# A helical minibinder against a GntR family regulator

The starting design is a 63-residue minibinder, two helices joined by a short loop, that lies against a GntR family transcriptional regulator from Bacillales. Nothing here was measured: the structures and the effects on binding all come from computational prediction.

Target sequence: MKVNLNDQIPIFIQIADMIKDAVVEGGIKEGEQIPSTTELSDFYSINRATAQKGVGILVDEGIVEKRRGIGVFVAPEARSKLLKDRMEDFSKTYIQSLVEEAKRLEMSKEELLKRVSEHYEDY

Starting binder sequence: MTEEEKKKERKKLRKQIRELEKDFRAIMRKIEEMGGGKALARIHTYLFKADHRKLKKRLKAAQ

Predicted starting complex, target first:
């Protein structure tokens, strides 16, 4: 991750995605406090409203919860929720497109599985 | 992959790894200068480790 955020993606989305990625990777655990909107604003040189909007997405998705006057904390079961959501989207985002293209190329099921297996070992 | 393709991939990956390491050091220096920022430091450390591990694995596969 670079010091500066990507200009082409809404900044509040990048803030939310960074925190989600950290929760998934185990870098910030359930019940732990996330950076304050002031810390996010200062570090990334963004206004507080933008930082608040990014945190707001996490609250709306149930990934974090606000504790009034104290801060914002990773919600119980946030990591498992994120993993479940990513797994559910996997079939739609990647597998469906893979299968559709394989069928357009008249690839057999067996050949598709062979190619997937080979690439799995490469990466 | 041919040997020529592997050589190009290794060069690309080494450059990406150097850039990632440089960016991480800059991030950690900025966090240290802020004072506090333990959650930021933790977040960026784990994100760096994840990306670094992926690039190192791809470099090993291109040997």
């Amino acid at each position: 991750m670079k010091v500066n955020l990507n200009d082409q993606i809404p900044i509040f989305i990048q803030i939310a995605d960074m925190i989600k990625d950290a929760v998934v990777e185990g870098g910030i655990k359930e019940g732990e406090q996330i950076p304050s909107t002031t810390e996010l604003s200062d570090f990334y040189s963004i206004n507080r409203a933008t930082a608040q909007k990014g945190v707001g997405i996490l609250v709306d998705e149930g990934i974090v919860e606000k504790r009034r006057g104290i801060g914002v904390f990773v919600a119980p079961e946030a990591r498992s929720k994120l993993l479940k959501d990513r797994m559910e989207d996997f079939s739609k985002t990647y597998i469906q497109s893979l299968v559709e293209e394989a069928k357009r190329l008249e690839m057999s099921k067996e050949e598709l599985l062979k190619r997937v297996s080979e690439h799995y070992e490469d990466y | 992959m041919t040997e020529e393709e592997k050589k190009k991939e290794r060069k690309k990956l080494r450059k990406q790894i150097r850039e990632l390491e440089k960016d991480f050091r800059a991030i950690m220096r900025k966090i240290e200068e802020m004072g506090g920022g333990k959650a930021l430091a933790r977040i960026h450390t784990y994100l760096f480790k994840a990306d670094h591990r992926k690039l190192k694995k791809r470099l090993k596969a291109a040997q």

The binder's first helix gathers Ile27, Lys30, Ile31 and Met34 around target Phe43. From its second helix, Leu40 meets the same ring, Ile43 rests among target Met18, Ala22, Ile28 and Pro35, and His44 forms a hydrogen bond with target Tyr44. Binder Arg42 adds a salt bridge to target Glu32, and the helix continues past target Asp21 and Glu25 toward the target's C-terminus.

Every replacement is made in the binder, and each design is compared with the template, meaning the best design up to that point.

## Along the second helix

Tyr46→Gln replaces an aromatic ring that lies against target Gly26 and Gly27. When evaluated, the replacement helps predicted binding, and this design becomes the template. Glutamine keeps only the contact with target Gly27, while binder Arg42 loses its own contact there. The contacts do not explain the gain, though a bulky ring may be awkward so close to the target backbone.

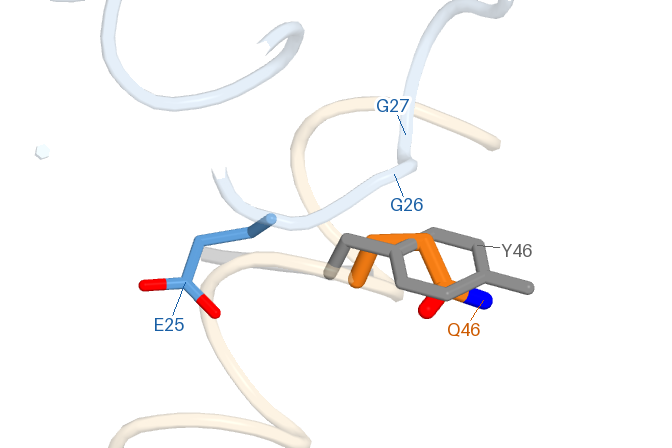
Tyr46→Gln beside target Glu25, Gly26 and Gly27, with the old side chain in gray, the new one in orange and target residues in blue. Only one of the repeated predictions is pictured each time, with dashes for its possible hydrogen bonds; the text follows the consensus of the predictions, so the two can differ.

Leu47→Glu puts an acid where leucine rests against target Asp21. With it in place, modelled binding is weaker than for the template, so leucine stays. The variant cannot be placed reliably on the target, leaving its contacts unknown. Loss of a nonpolar side chain is a plausible cause, perhaps compounded by repulsion from target Asp21 and Glu25.

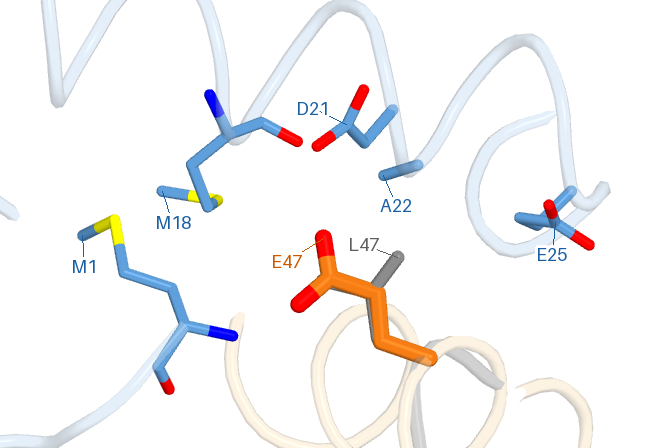
Leu47→Glu, overlaid on the template's pose, with target Met1, Met18, Asp21, Ala22 and Glu25.

Farther along the helix, Lys57→Tyr changes a residue that only grazes target Tyr123 in the template. The predicted call is better, and tyrosine is carried forward. It forms a hydrogen bond with target His119 and lies against target Asp122 and Tyr123. Binder Arg53 also gains a hydrogen bond to the backbone of target Tyr123, while binder His44 and Leu47 pick up contacts with target Phe43 and Met1, respectively. A rigid ring with a polar tip probably secures this end of the helix better than a flexible lysine.

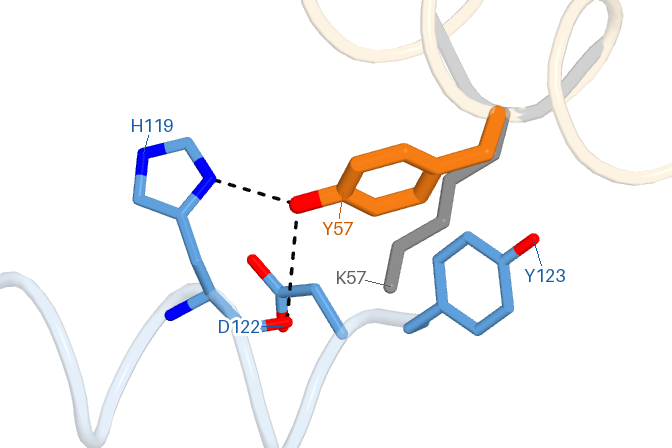
Lys57→Tyr near target His119, Asp122 and Tyr123, with the old binder overlaid on the new pose.

## The loop and the helices on either side

Gly37→Leu adds a side chain to the loop, where glycine makes only glancing contact with target Glu39. The variant shows improved binding in the prediction and becomes the template. Leucine settles against target Glu39, although binder His44 and Leu47 give up their new contacts with target Phe43 and Met1. The benefit may come from having a side chain that reaches the glutamate, or from a less flexible loop.

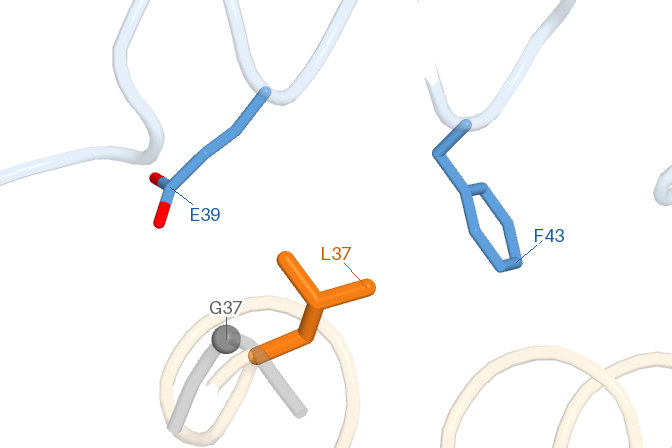
Gly37→Leu beside target Glu39 and Phe43.

Leu47→Pro again replaces the leucine that leans on target Asp21. Were the binder to take it on, the expected result would be a large loss of binding, so the template stands. Proline scarcely reaches target Glu25. Other contacts rearrange: some appear, but binder Leu40 parts from target Tyr44 and binder Ile43 from target Ala22. Proline lacks the backbone amide hydrogen that a helix uses for hydrogen bonding, and it probably distorts the segment carrying these nonpolar residues.

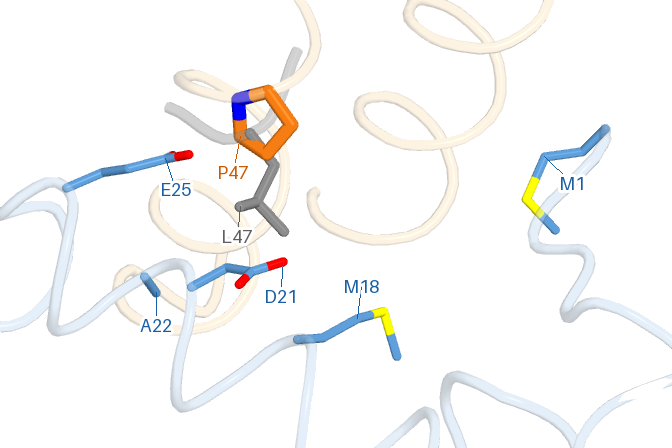
Leu47→Pro among target Met1, Met18, Asp21, Ala22 and Glu25.

Lys60→Arg alters a residue near the binder's C-terminus that has no lasting contact with the target. On evaluation it neither helps nor hurts computed binding, and lysine is kept. Arginine does form a hydrogen bond with the backbone of target Asp122, but at the edge of an interface such a bond may be worth little more than the bonds to water it displaces.

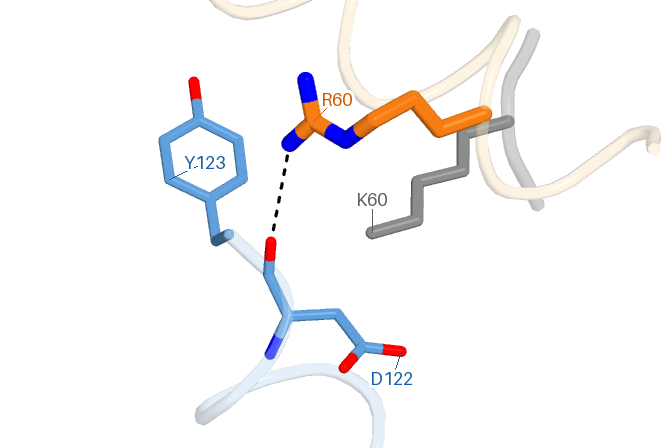
Lys60→Arg near target Asp122 and Tyr123.

Leu47→Asn exchanges the leucine against target Asp21 for a neutral, polar residue of similar size. With asparagine in place, predicted binding is weaker than for the template, which is retained. The new residue touches target Asp21 and Ala22 and forms hydrogen bonds with the backbone of target Met18 and Ala22. These added contacts may not repay the cost of stripping water from an amide. Taken with glutamate and proline, the result suggests a preference for a nonpolar residue that sits well in a helix.

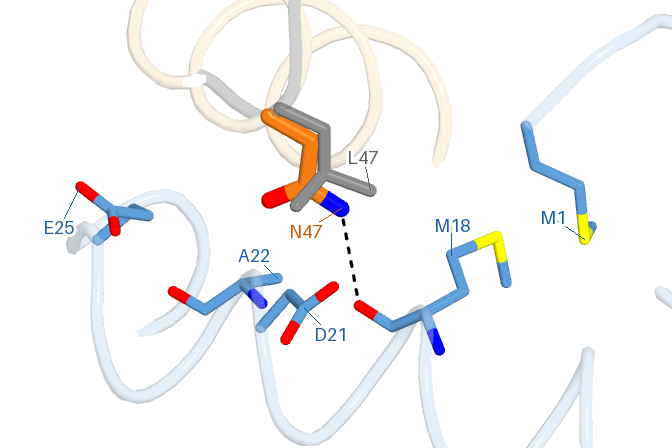
Leu47→Asn among target Met1, Met18, Asp21, Ala22 and Glu25.

On the first helix, Asp23→Ile replaces an acid that lies against target Lys2. The computed call is worse, and aspartate remains. Isoleucine only brushes target Asn4. A branched hydrocarbon probably finds little to bury among these polar residues, and it cannot form side-chain hydrogen bonds with them.

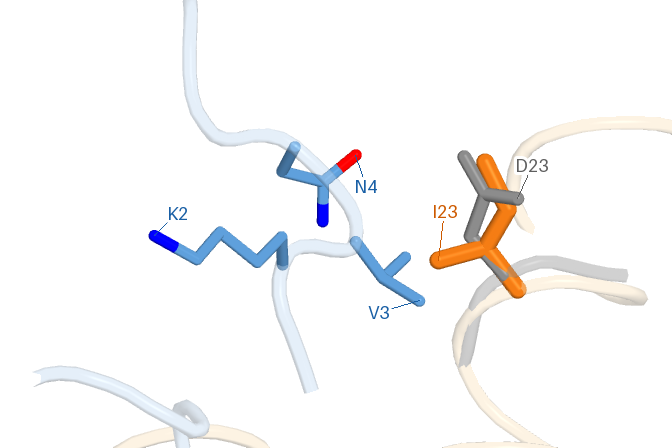
Asp23→Ile beside target Lys2, Val3 and Asn4.

## Around the rim of the interface

Arg42→Lys keeps the charge of a residue that forms a salt bridge with target Glu32. In the template, the arginine also touches target Gly27, bonds to its backbone and sits near the like charge of target Lys29. The variant shows essentially unchanged binding in the model and is not adopted. Lysine retains only the salt bridge, which suggests that the charge pair matters more than arginine's additional contacts.

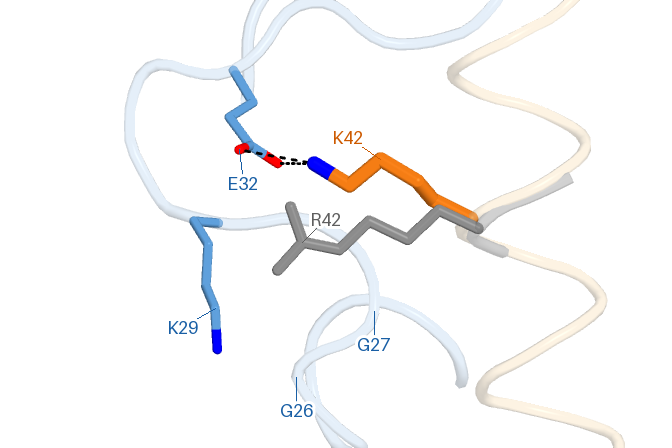
Arg42→Lys with target Gly26, Gly27, Lys29 and Glu32.

Tyr57→His substitutes a smaller ring for the one that bonds to target His119 and lies against target Asp122 and Tyr123. Were the binder to adopt it, the predicted result would be a loss of binding, so tyrosine stays. Histidine holds no stable contact, binder Arg53 lets go of target Tyr123, and binder His44 loses its packing against target Tyr44. An aromatic ring alone seems insufficient, and tyrosine's reach and hydroxyl group probably both contribute.

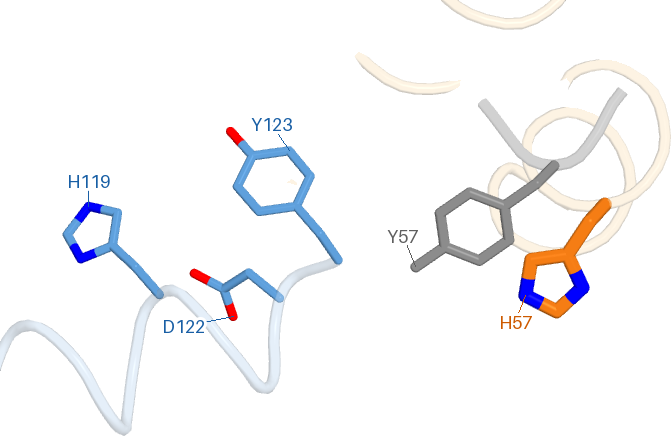
Tyr57→His near target His119, Asp122 and Tyr123.

Leu37→Asn puts an amide in the loop where leucine rests on target Glu39. When evaluated, it neither helps nor hurts predicted binding, and the template keeps leucine. Asparagine forms a hydrogen bond with the same glutamate. Because glutamate offers both a short hydrocarbon stem and a polar tip, packing and hydrogen bonding may be comparable ways of engaging it.

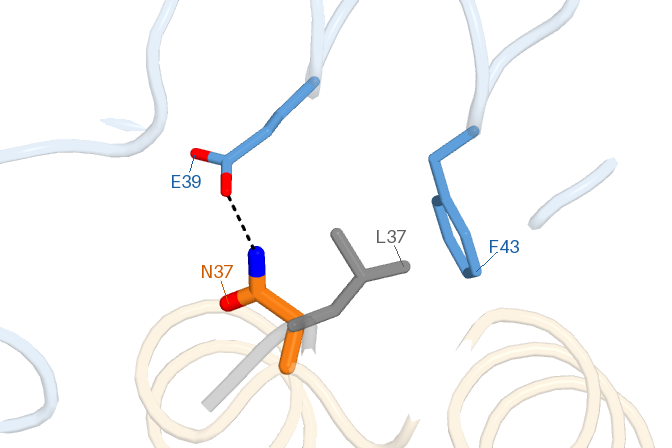
Leu37→Asn beside target Glu39 and Phe43.

## The target's acidic surfaces and the binder's periphery

Gln46→Ala + Ala50→Arg changes two residues a helical turn apart, the glutamine touching target Gly27 and the alanine touching target Glu25. With both in place, modelled binding is stronger than for the template, and the pair is carried forward. Binder Ala46 only skims target Glu25 and Gly27, whereas binder Arg50 lies along target Asp21 and Glu25 and forms a salt bridge with the aspartate. Charge complementarity is a likely contributor, but this design cannot divide the credit between its replacements.

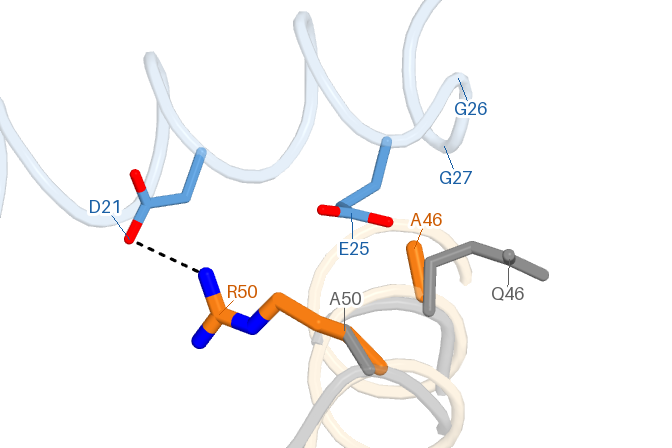
Gln46→Ala + Ala50→Arg with target Asp21, Glu25, Gly26 and Gly27.

Ala62→Val enlarges the binder's penultimate residue, which has no persistent contact with the target. The predicted call is no difference, and alanine is kept. Valine likewise finds no partner, probably because it lies too far from the interface. The hydrogen bond from binder Arg53 to the backbone of target Tyr123 disappears without evident cost.

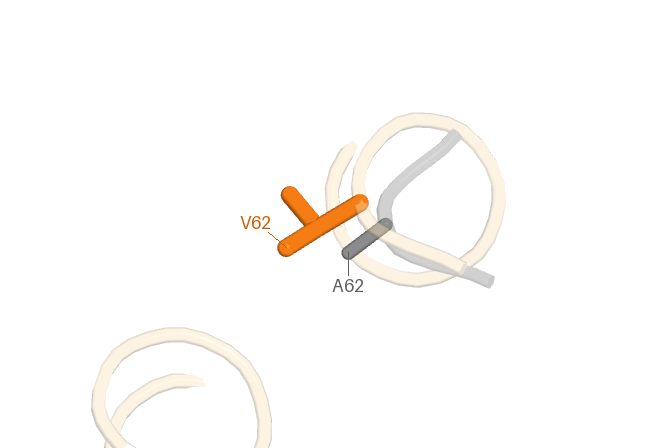
Ala62→Val, with no target residue near enough to be drawn.

Arg50→Met puts a long, neutral side chain in place of the arginine that pairs with target Asp21 and touches target Glu25. The variant shows reduced binding in the prediction, so arginine stays. Methionine touches only target Glu25. Binder Arg53 trades its bond to target Tyr123 for a salt bridge with target Glu25, and binder Leu47 gains contacts with target Met1 and Met18, but these apparently do not compensate. Since binder position 46 is unchanged, the comparison supports a contribution from arginine itself, probably through its salt bridge.

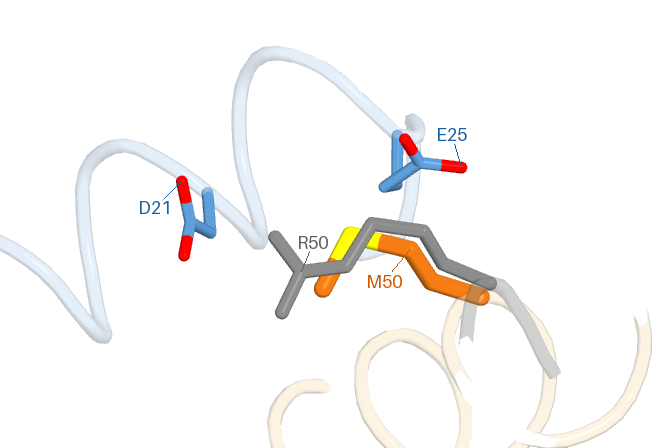
Arg50→Met facing target Asp21 and Glu25.

Gly36→Tyr places a large ring at a loop position that hardly meets target Glu39. Were the binder to take it on, a loss of binding would be expected, and glycine is retained. Tyrosine lies against target Glu39, but binder Leu37 loses its contact there. The neighbors may compete for one surface, or the turn may need the backbone freedom of glycine.

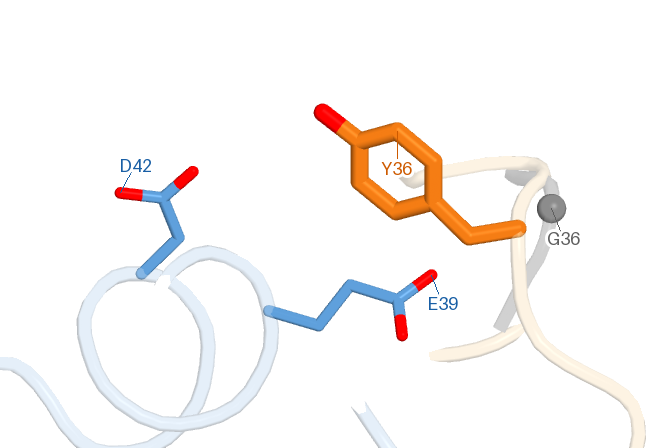
Gly36→Tyr beside target Glu39 and Asp42.

Arg50→Glu reverses the charge of the residue spanning target Asp21 and Glu25. On evaluation it hurts predicted binding, and the template stands. Glutamate loses the salt bridge to target Asp21 and sits against the like charge of target Glu25, while binder Arg53 loses its bond to the backbone of target Tyr123. Together with methionine, it suggests that this acidic patch favors a positive partner.

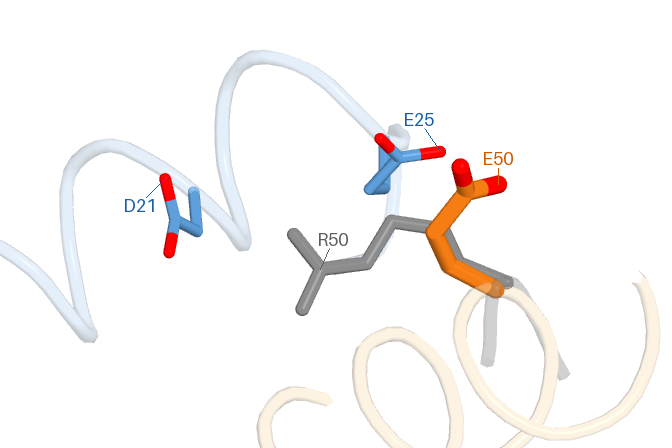
Arg50→Glu facing target Asp21 and Glu25.

Asp23→Ser shortens and neutralizes a residue that, in the current template, forms a hydrogen bond with target Asn4. With serine in place, computed binding is about the same as for the template, and aspartate is kept. Serine preserves the hydrogen bond. Set beside isoleucine, it implies that a small polar group matters more here than a negative charge.

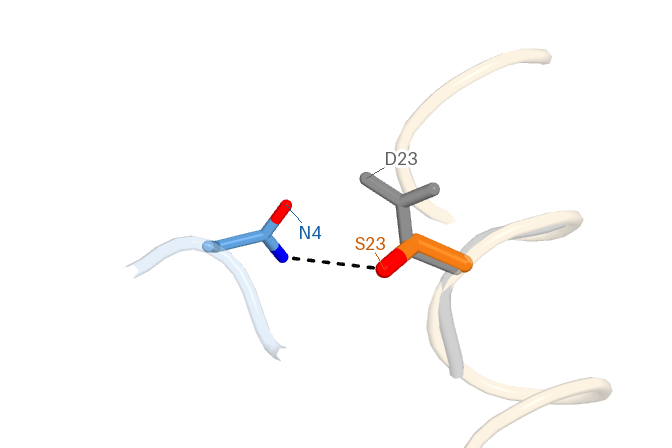
Asp23→Ser beside target Asn4.

## The interface as a whole

The best design of the series carries Gly37→Leu + Tyr46→Ala + Ala50→Arg + Lys57→Tyr relative to the start. Its predicted binding is far better than that of the starting design, and its interface is modelled with confidence.

Final binder sequence: MTEEEKKKERKKLRKQIRELEKDFRAIMRKIEEMGGLKALARIHTALFKRDHRKLKYRLKAAQ

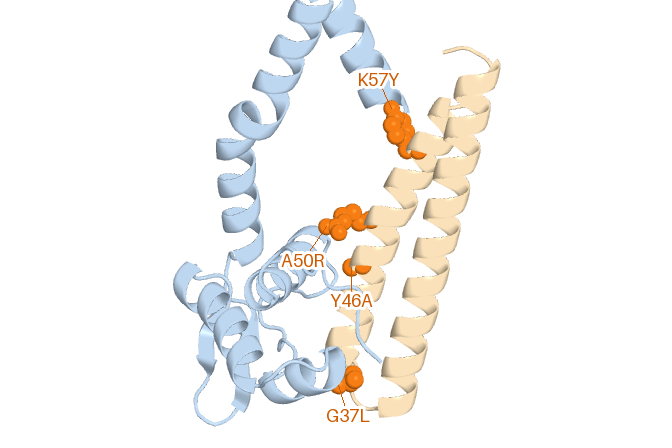
The final complex, with the target in pale blue, the binder in pale orange and the side chains that differ from the start as orange spheres.

The predictions favor a nonpolar center bordered by well-matched polar groups. Binder Ile27, Lys30, Ile31, Met34 and Leu40 surround target Phe43, binder Ile43 sits among target Met18, Ala22, Ile28 and Pro35, and binder His44 bonds to target Tyr44. These positions are never varied, so their importance is inferred from the modelled structure alone.

Among the varied binder positions, the clearest predicted preferences are a helix-compatible nonpolar residue such as leucine at 47, arginine at 50 facing target Asp21 and Glu25, and tyrosine at 57 reaching the target's C-terminus. There is more latitude elsewhere in the binder: leucine or asparagine at 37, arginine or lysine at 42, aspartate or serine at 23, and a residue smaller than tyrosine at 46. The conservative replacements at 60 and 62 make no appreciable difference.

The predictions disfavor proline above all at binder position 47, along with glutamate or asparagine there, even when a polar residue adds hydrogen bonds. They also argue against removing the positive charge at 50, shortening the ring at 57, placing a branched hydrocarbon at 23 or crowding the loop with a large residue at 36.